# Nanobody substitutions against a bacterial acyl carrier protein

The landmark of this site is the serine of an Asp-Ser-Leu motif, where acyl carrier proteins typically bear their phosphopantetheine arm. In the target here, a bacterial acyl carrier protein, it lies on a largely helical surface that mixes hydrophobic and acidic side chains. The binder is a nanobody. All structures and binding outcomes are computed predictions, not assay results.

Target sequence: METKFLEQFTELLEMEQPVKLNDIFREYENWDSLAYLSVISFVDEEYGIVIPREEFGKMKTVKDIIDYIAANS

Starting nanobody: QLQLVESGGGLVQPGGSLRLSCAASGFSFEDFGMAWVRQPHGKGLEYIATIIDEGSDIWYSDSVKGRFTISRDNAKNTLYLQMNSLKPEDTAMYYCARLSAYRRRLYITYKGQGTQVTVSS

This is the structural model for those sequences.
Amino acid sequence: METKFLEQFTELLEMEQPVKLNDIFREYENWDSLAYLSVISFVDEEYGIVIPREEFGKMKTVKDIIDYIAANS
Amino acid sequence: QLQLVESGGGLVQPGGSLRLSCAASGFSFEDFGMAWVRQPHGKGLEYIATIIDEGSDIWYSDSVKGRFTISRDNAKNTLYLQMNSLKPEDTAMYYCARLSAYRRRLYITYKGQGTQVTVSS
Repeated sequence: METKFLEQFTELLEMEQPVKLNDIFREYENWDSLAYLSVISFVDEEYGIVIPREEFGKMKTVKDIIDYIAANS
Repeated sequence: QLQLVESGGGLVQPGGSLRLSCAASGFSFEDFGMAWVRQPHGKGLEYIATIIDEGSDIWYSDSVKGRFTISRDNAKNTLYLQMNSLKPEDTAMYYCARLSAYRRRLYITYKGQGTQVTVSS
């Protein structure tokens, strides 16, 4: 799950380098509202989970997103 | 029961104003981008404005820039379009749309039934 998610997340955001678990995603140069919408849309479509805005606001790292998906699957 | 219900259309003279509203239900409104699109009779859909959050990442087509204002009120699950300085070429069916994104490209996931705007003398 983690390896596949990292590859999909890299592609989803069109990152120039592979995404890592400890990345703080809001520190990406291309992090903006469109990136946020992409992540929310992807998780909803791929996992059937709509991450509430309040819960997403607590997340800092890419691993935090993965852990949330695992806990709500 | 995802629903997008547009209202506020009507007949208006050139130079006039209208305010469109879209009531959303059945999904987490604040999490998704929203758009107004329009379809003149017998023609294709045209994106006219998009909004991803309440105050940033707003886009307008050149045909409406400076005349139309998109906004949203997430507490009321409502999308708005303020239309000023209306022209006959603005005559169309106007639709509220929910957006998703992939690889930084927006796409419509749901579109409402529309509200007619007619600009005529």

Numbering runs sequentially along each chain and follows no antibody scheme. Each mutant is built on and compared with the reference, the best design so far, beginning with the starting nanobody.

## Mutant 1

Here's what serine 56 to glycine does to this binder: it leaves predicted affinity about the same. Neither residue makes a lasting target contact from this spot in CDR2, the second binding loop, so the hydroxyl appears dispensable. The reference keeps Ser56.

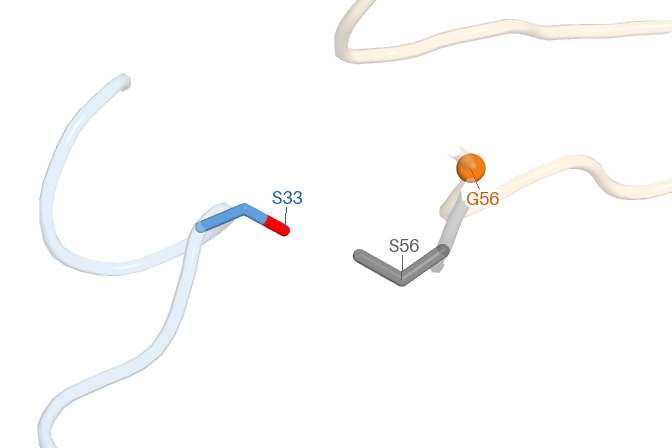
Serine 56 to glycine near target Ser33, with the old side chain gray, the new residue orange and the target's residues blue. These views use one predicted model apiece and draw its polar contacts as dashes; the text goes by what most predictions agree on, which may be fewer bonds.

## Mutant 2

Alanine 101 to leucine with arginine 104 to phenylalanine is a predicted loss for binding. In the reference's CDR3, Ala101 nestles against target Leu37 and Ser38, while Arg104 forms a salt bridge with target Asp32 and leans on Leu34. The mutant cannot be placed reliably on the target. Crowding at 101 and lost polarity at 104 are both plausible causes, and neither substitution is kept.

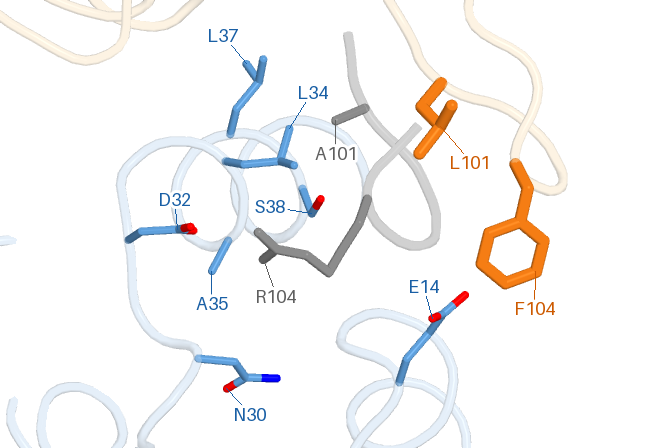
Alanine 101 to leucine and arginine 104 to phenylalanine, overlaid on the reference pose near target Asp32, Leu34, Leu37 and Ser38.

## Mutant 3

The arginine 104 to isoleucine mutant is predicted to bind worse than the reference. Isoleucine is hydrophobic like target Leu34, but offers nothing to Asp32, arginine's charged partner. No dependable binding arrangement emerges, suggesting that this acidic patch needs a polar group. Arg104 stays.

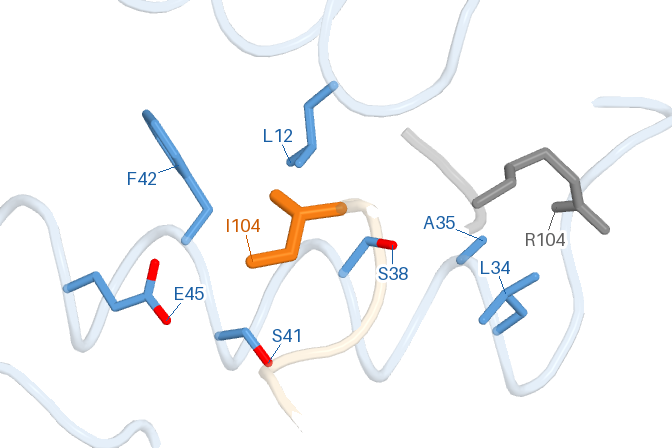
Arginine 104 to isoleucine, overlaid on the reference pose, with target residues including Leu34, Ala35 and Ser38.

## Mutant 4

Alanine 101 to valine plus arginine 103 to glycine lowers predicted affinity. Binder Arg103 normally pairs with target Glu11 and Glu14, and its backbone hydrogen-bonds to that of Leu12. Glycine removes the charge and loosens the loop, while valine adds branching beside target Leu37 and Ser38. Either could explain why the mutant's placement is uncertain. Both are dropped.

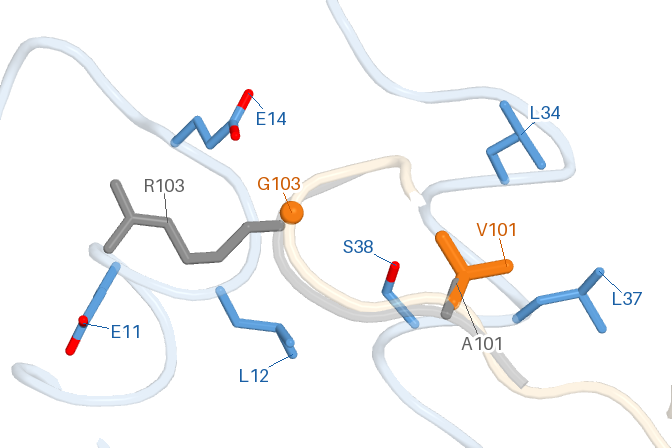
Alanine 101 to valine and arginine 103 to glycine, with target Glu11, Leu12, Glu14, Leu37 and Ser38.

## Mutant 5

Arginine 103 to proline is a loss for computed binding. Proline cannot form the salt bridges to target Glu11 and Glu14, and its ring constrains a backbone that previously bonded to Leu12. The complex has no trustworthy geometry, so the roles of charge and backbone shape remain inferences. The reference retains Arg103.

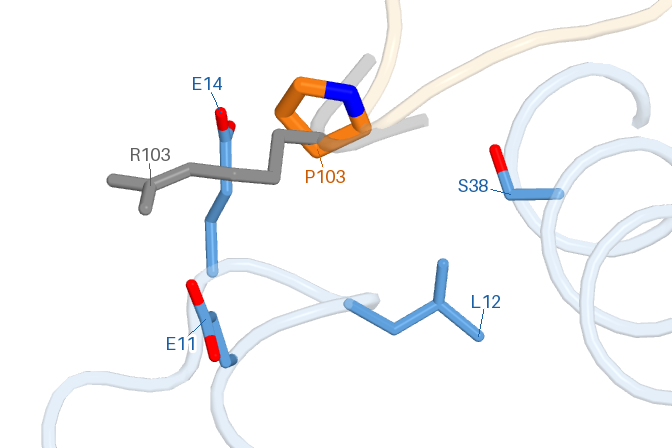
Arginine 103 to proline, with target Glu11, Leu12, Glu14 and Ser38.

## Mutant 6

The leucine 106 to valine mutant is modelled as about as good a binder as the reference. Leu106 in CDR3 rests against target Leu34, which the shorter valine only grazes. Some slack in this hydrophobic contact seems tolerable, but brings no advantage, and Leu106 remains.

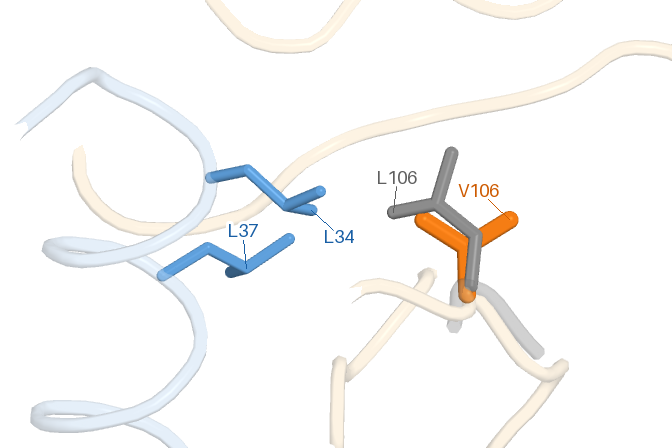
Leucine 106 to valine beside target Leu34 and Leu37.

## Mutant 7

Here's what tyrosine 102 to alanine and arginine 103 to serine do together: they lower expected affinity. The binder gives up the ring that lies against target Leu12 and the charge that pairs with Glu11 and Glu14, and finds no convincing fit. Every mutant lacking Arg103 fares worse, though tyrosine's share here cannot be separated. Neither substitution carries forward.

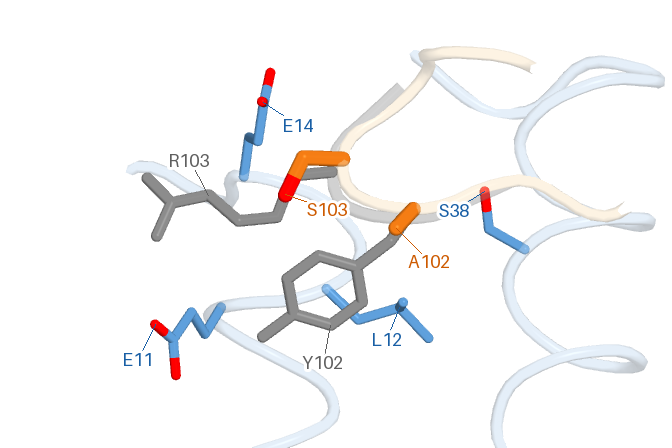
Tyrosine 102 to alanine and arginine 103 to serine, with target Glu11, Leu12, Glu14 and Ser38.

## Mutant 8

Serine 28 to threonine with serine 100 to arginine is a predicted loss for binding. Ser28 in CDR1 brushes target Val50, and Ser100 in CDR3 lightly meets target Leu37, Ser41 and Glu45. Arginine might complement that glutamate, yet the mutant has no reliable placement. It may be too bulky, although threonine could also contribute. Both serines stay.

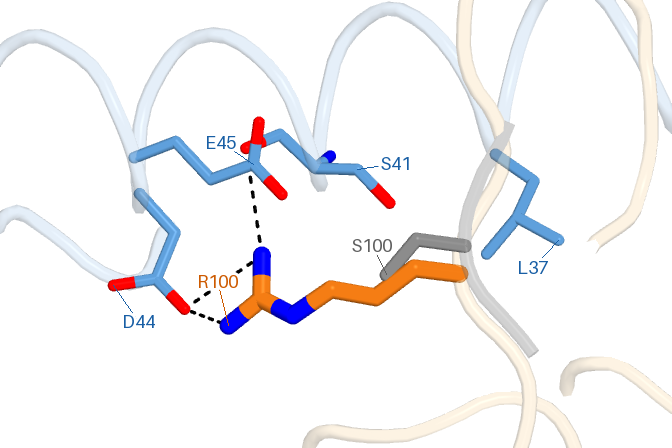
Serine 100 to arginine, with target Leu37, Ser41, Asp44 and Glu45.

## Mutant 9

The glutamate 30 to aspartate mutant is predicted to be a better binder than the reference. This CDR1 position keeps its negative charge and its backbone hydrogen bond to target Arg53, while the shorter side chain stops resting against that arginine. These contacts do not explain the gain. The Asp30 mutant becomes the reference.

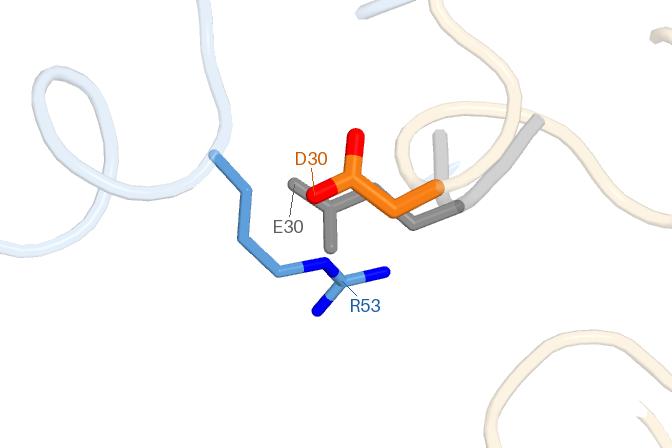
Glutamate 30 to aspartate beside target Arg53.

## Mutant 10

Aspartate 53 to tryptophan lowers this binder's computed affinity. The new CDR2 residue still hydrogen-bonds to target Ser33 and adds packing against target Tyr36 and Arg53. Elsewhere, binder Ser100 gains a hydrogen bond to target Glu45, but the bonds from binder Asp31 to target Tyr36 and from the binder's Ala101 backbone to target Ser41 disappear. The large ring may disturb more than it contributes. Asp53 is retained.

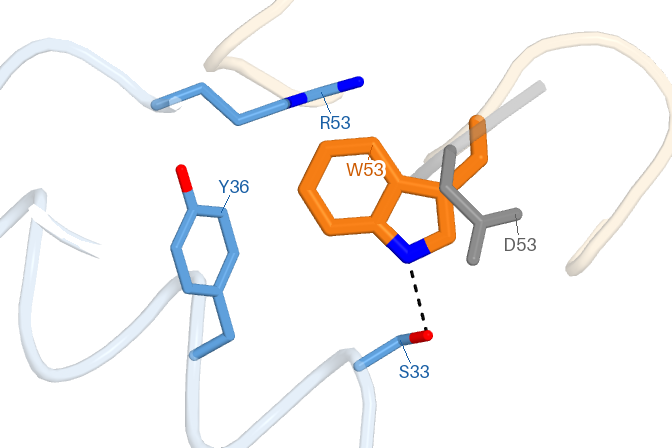
Binder aspartate 53 to tryptophan, with target Ser33, Tyr36 and Arg53.

## Mutant 11

Aspartate 31 to arginine with isoleucine 52 to threonine is a large loss for predicted binding. Binder Asp31 hydrogen-bonds to target Tyr36 and the Arg53 backbone and touches Val50, while binder Ile52 covers target Ser33, Leu34 and Leu37. The mutant settles into no credible arrangement. A long cation near target Arg53 or reduced hydrophobic cover on the leucines could be responsible. Both substitutions are discarded.

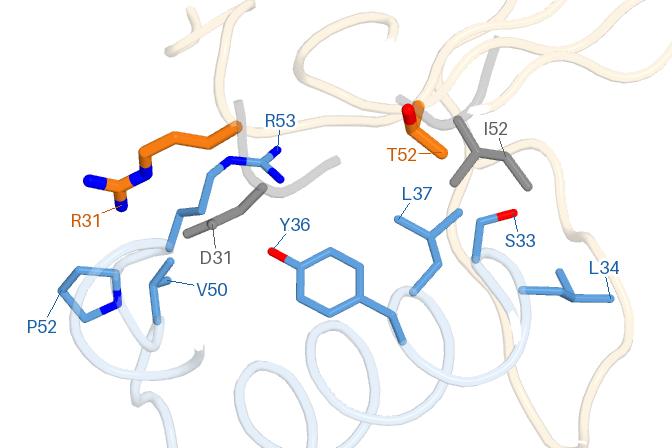
Aspartate 31 to arginine and isoleucine 52 to threonine, with target Ser33, Leu34, Tyr36, Leu37, Val50 and Arg53.

## Mutant 12

The arginine 104 to histidine mutant is expected to bind about as well as the reference. Histidine keeps the contact with target Leu34 and trades the Asp32 salt bridge for a hydrogen bond to Glu14. Set beside isoleucine's result, this suggests the salt bridge is replaceable when another polar contact takes over. The reference keeps Arg104.

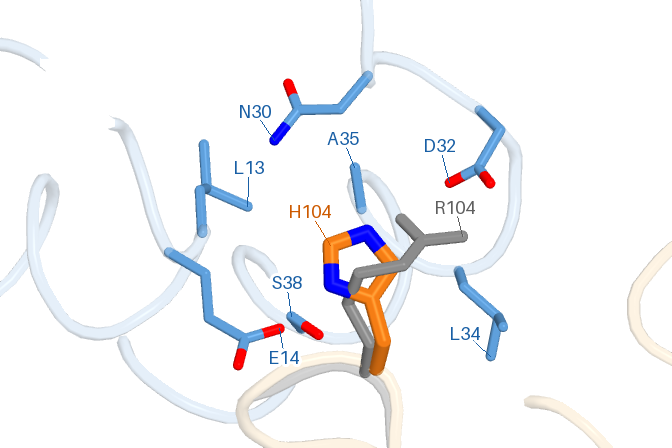
Arginine 104 to histidine, with target residues including Glu14, Asp32 and Leu34.

## Mutant 13

Here's what aspartate 57 to serine and arginine 105 to leucine do together: they raise predicted affinity. Binder Asp57 sits against target Ser33, which Ser57 only skims, and position 105 has no persistent contact before or after. Binder Asp30 also gains packing against target Arg53. Removing a negative charge near an acidic target may help, but the contacts give no clear explanation and neither substitution is tested alone. Both enter the reference.

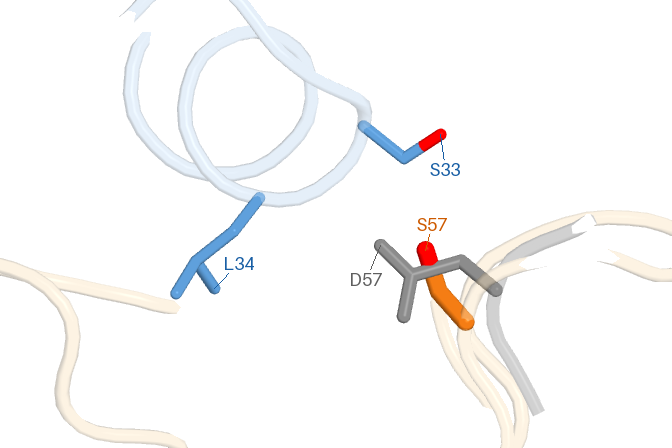
Aspartate 57 to serine near target Ser33 and Leu34.

## Mutant 14

Serine 100 to phenylalanine is a large loss for modelled binding. In this reference, binder Ser100 hydrogen-bonds to target Ser41. Phenylalanine removes the hydroxyl and adds a bulky ring, leaving the binder's placement unresolved. Together with the earlier arginine mutant, this points to little room against the target helix. Ser100 stays.

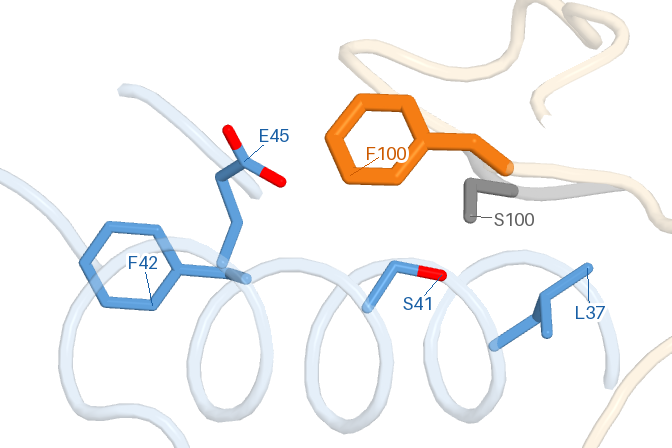
Serine 100 to phenylalanine, with target Leu37, Ser41, Phe42 and Glu45.

## Mutant 15

The arginine 104 to leucine mutant is predicted to bind far worse than the reference. Arginine engages both target Asp32 and Leu34, whereas leucine could suit only the latter, and no well-defined complex results. Of the replacements at 104, only histidine holds level, consistent with a need for hydrogen bonding to the nearby acids. Arg104 is kept.

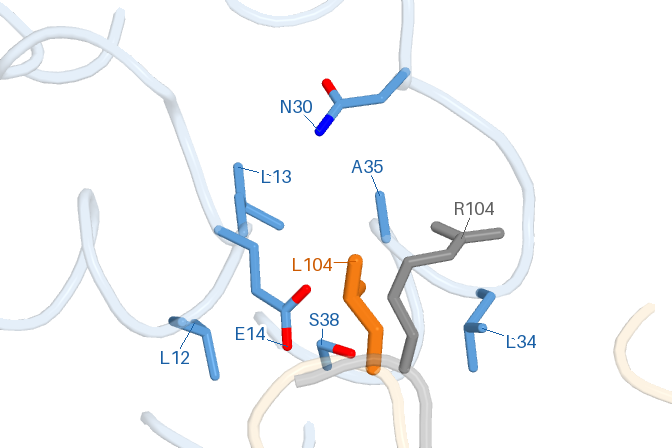
Arginine 104 to leucine, with target residues including Glu14, Asn30 and Leu34.

## Mutant 16

Aspartate 31 to threonine raises predicted affinity by a large margin. Binder Thr31 preserves the hydrogen bond to the target's Arg53 backbone, now bonds to target Tyr36 through its own backbone, and gives up aspartate's contact with Ile40. Binder Phe32 also loses its packing against target Leu37, and binder Arg98 its salt bridge to target Asp44.

These losses do not account for the improvement. Possibly a neutral, partly hydrophobic residue is easier to bury here than a charged one. Thr31 joins the reference.

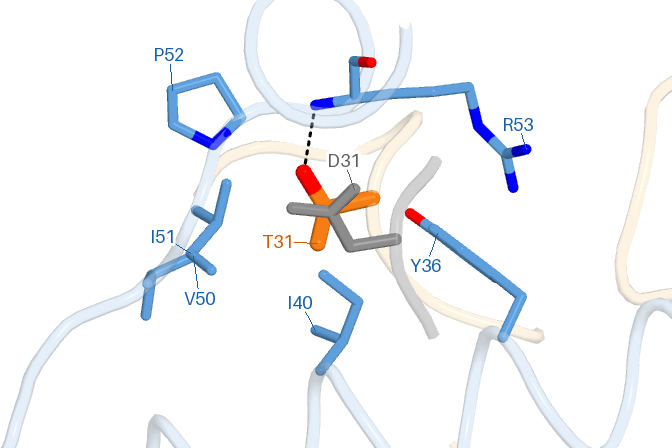
Aspartate 31 to threonine, with target residues including Tyr36, Ile40, Val50 and Arg53.

## Mutant 17

Threonine 31 to aspartate with serine 57 to histidine is a large predicted loss for binding. The nanobody adopts a different pose. Binder position 31 loses its bonds to target Tyr36 and Arg53 and finds no steady partner, while position 57 exchanges a hydrogen bond to target Ser33 for bonding and packing with Asp44. Undoing the favorable threonine probably costs something, but earlier references held their pose with Asp31, so histidine may contribute to the shift. Neither substitution is kept.

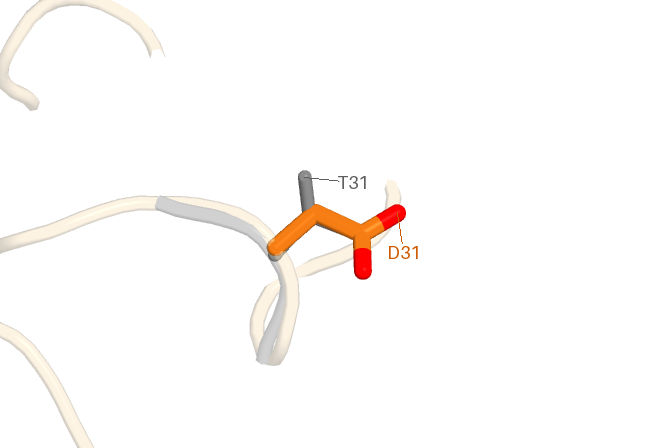
Threonine 31 to aspartate, with the previous binder overlaid on the new pose and no target residue near enough to draw.

## The final design and what the target favors

The best design overall is mutant 16, carrying glutamate 30 to aspartate, aspartate 31 to threonine, aspartate 57 to serine and arginine 105 to leucine. It is predicted to bind far better than the starting nanobody, with a confidently modelled interface.

Final sequence: QLQLVESGGGLVQPGGSLRLSCAASGFSFDTFGMAWVRQPHGKGLEYIATIIDEGSSIWYSDSVKGRFTISRDNAKNTLYLQMNSLKPEDTAMYYCARLSAYRRLLYITYKGQGTQVTVSS

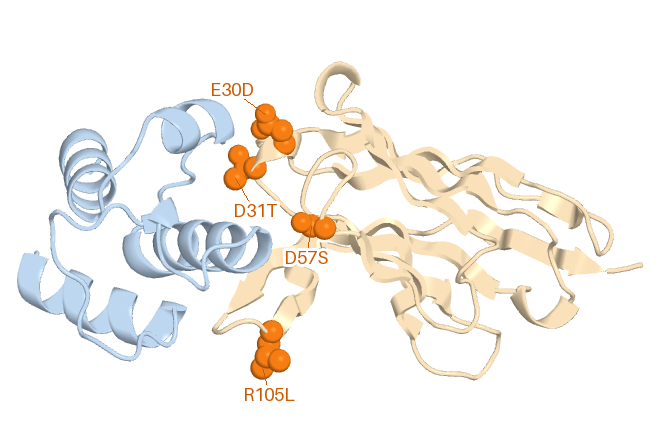
The final complex, with the target pale blue, the binder pale orange and side chains that differ from the start as orange spheres.

In CDR3, the predictions favor polar partners for the target's acids alongside hydrophobic cover for its leucines. That means arginine at 103 for target Glu14, arginine or histidine at 104 for Asp32 or Glu14, and Tyr107 bonding to target Glu45. Binder Ala101, Tyr102 and Leu106 cover target Leu37, Leu12 and Leu34 respectively, with valine tolerated at 106. Position 100 does best as a small serine.

In CDR1, they favor aspartate at 30 and neutral threonine at 31, which share the hydrogen bonding to target Arg53 and Tyr36, while binder Phe32 covers target Ile40 and Val50. In CDR2, hydrophobic Ile52 and the short, polar Asp53 and Ser57 surround target Ser33, with binder Asp53 also pairing with target Arg53.

The predictions argue against bulk at binder positions 53 and 100, replacing Arg103, and purely hydrophobic side chains at 104. Extra contacts alone do not signal better predicted binding, as tryptophan at 53 and threonine at 31 show from opposite directions.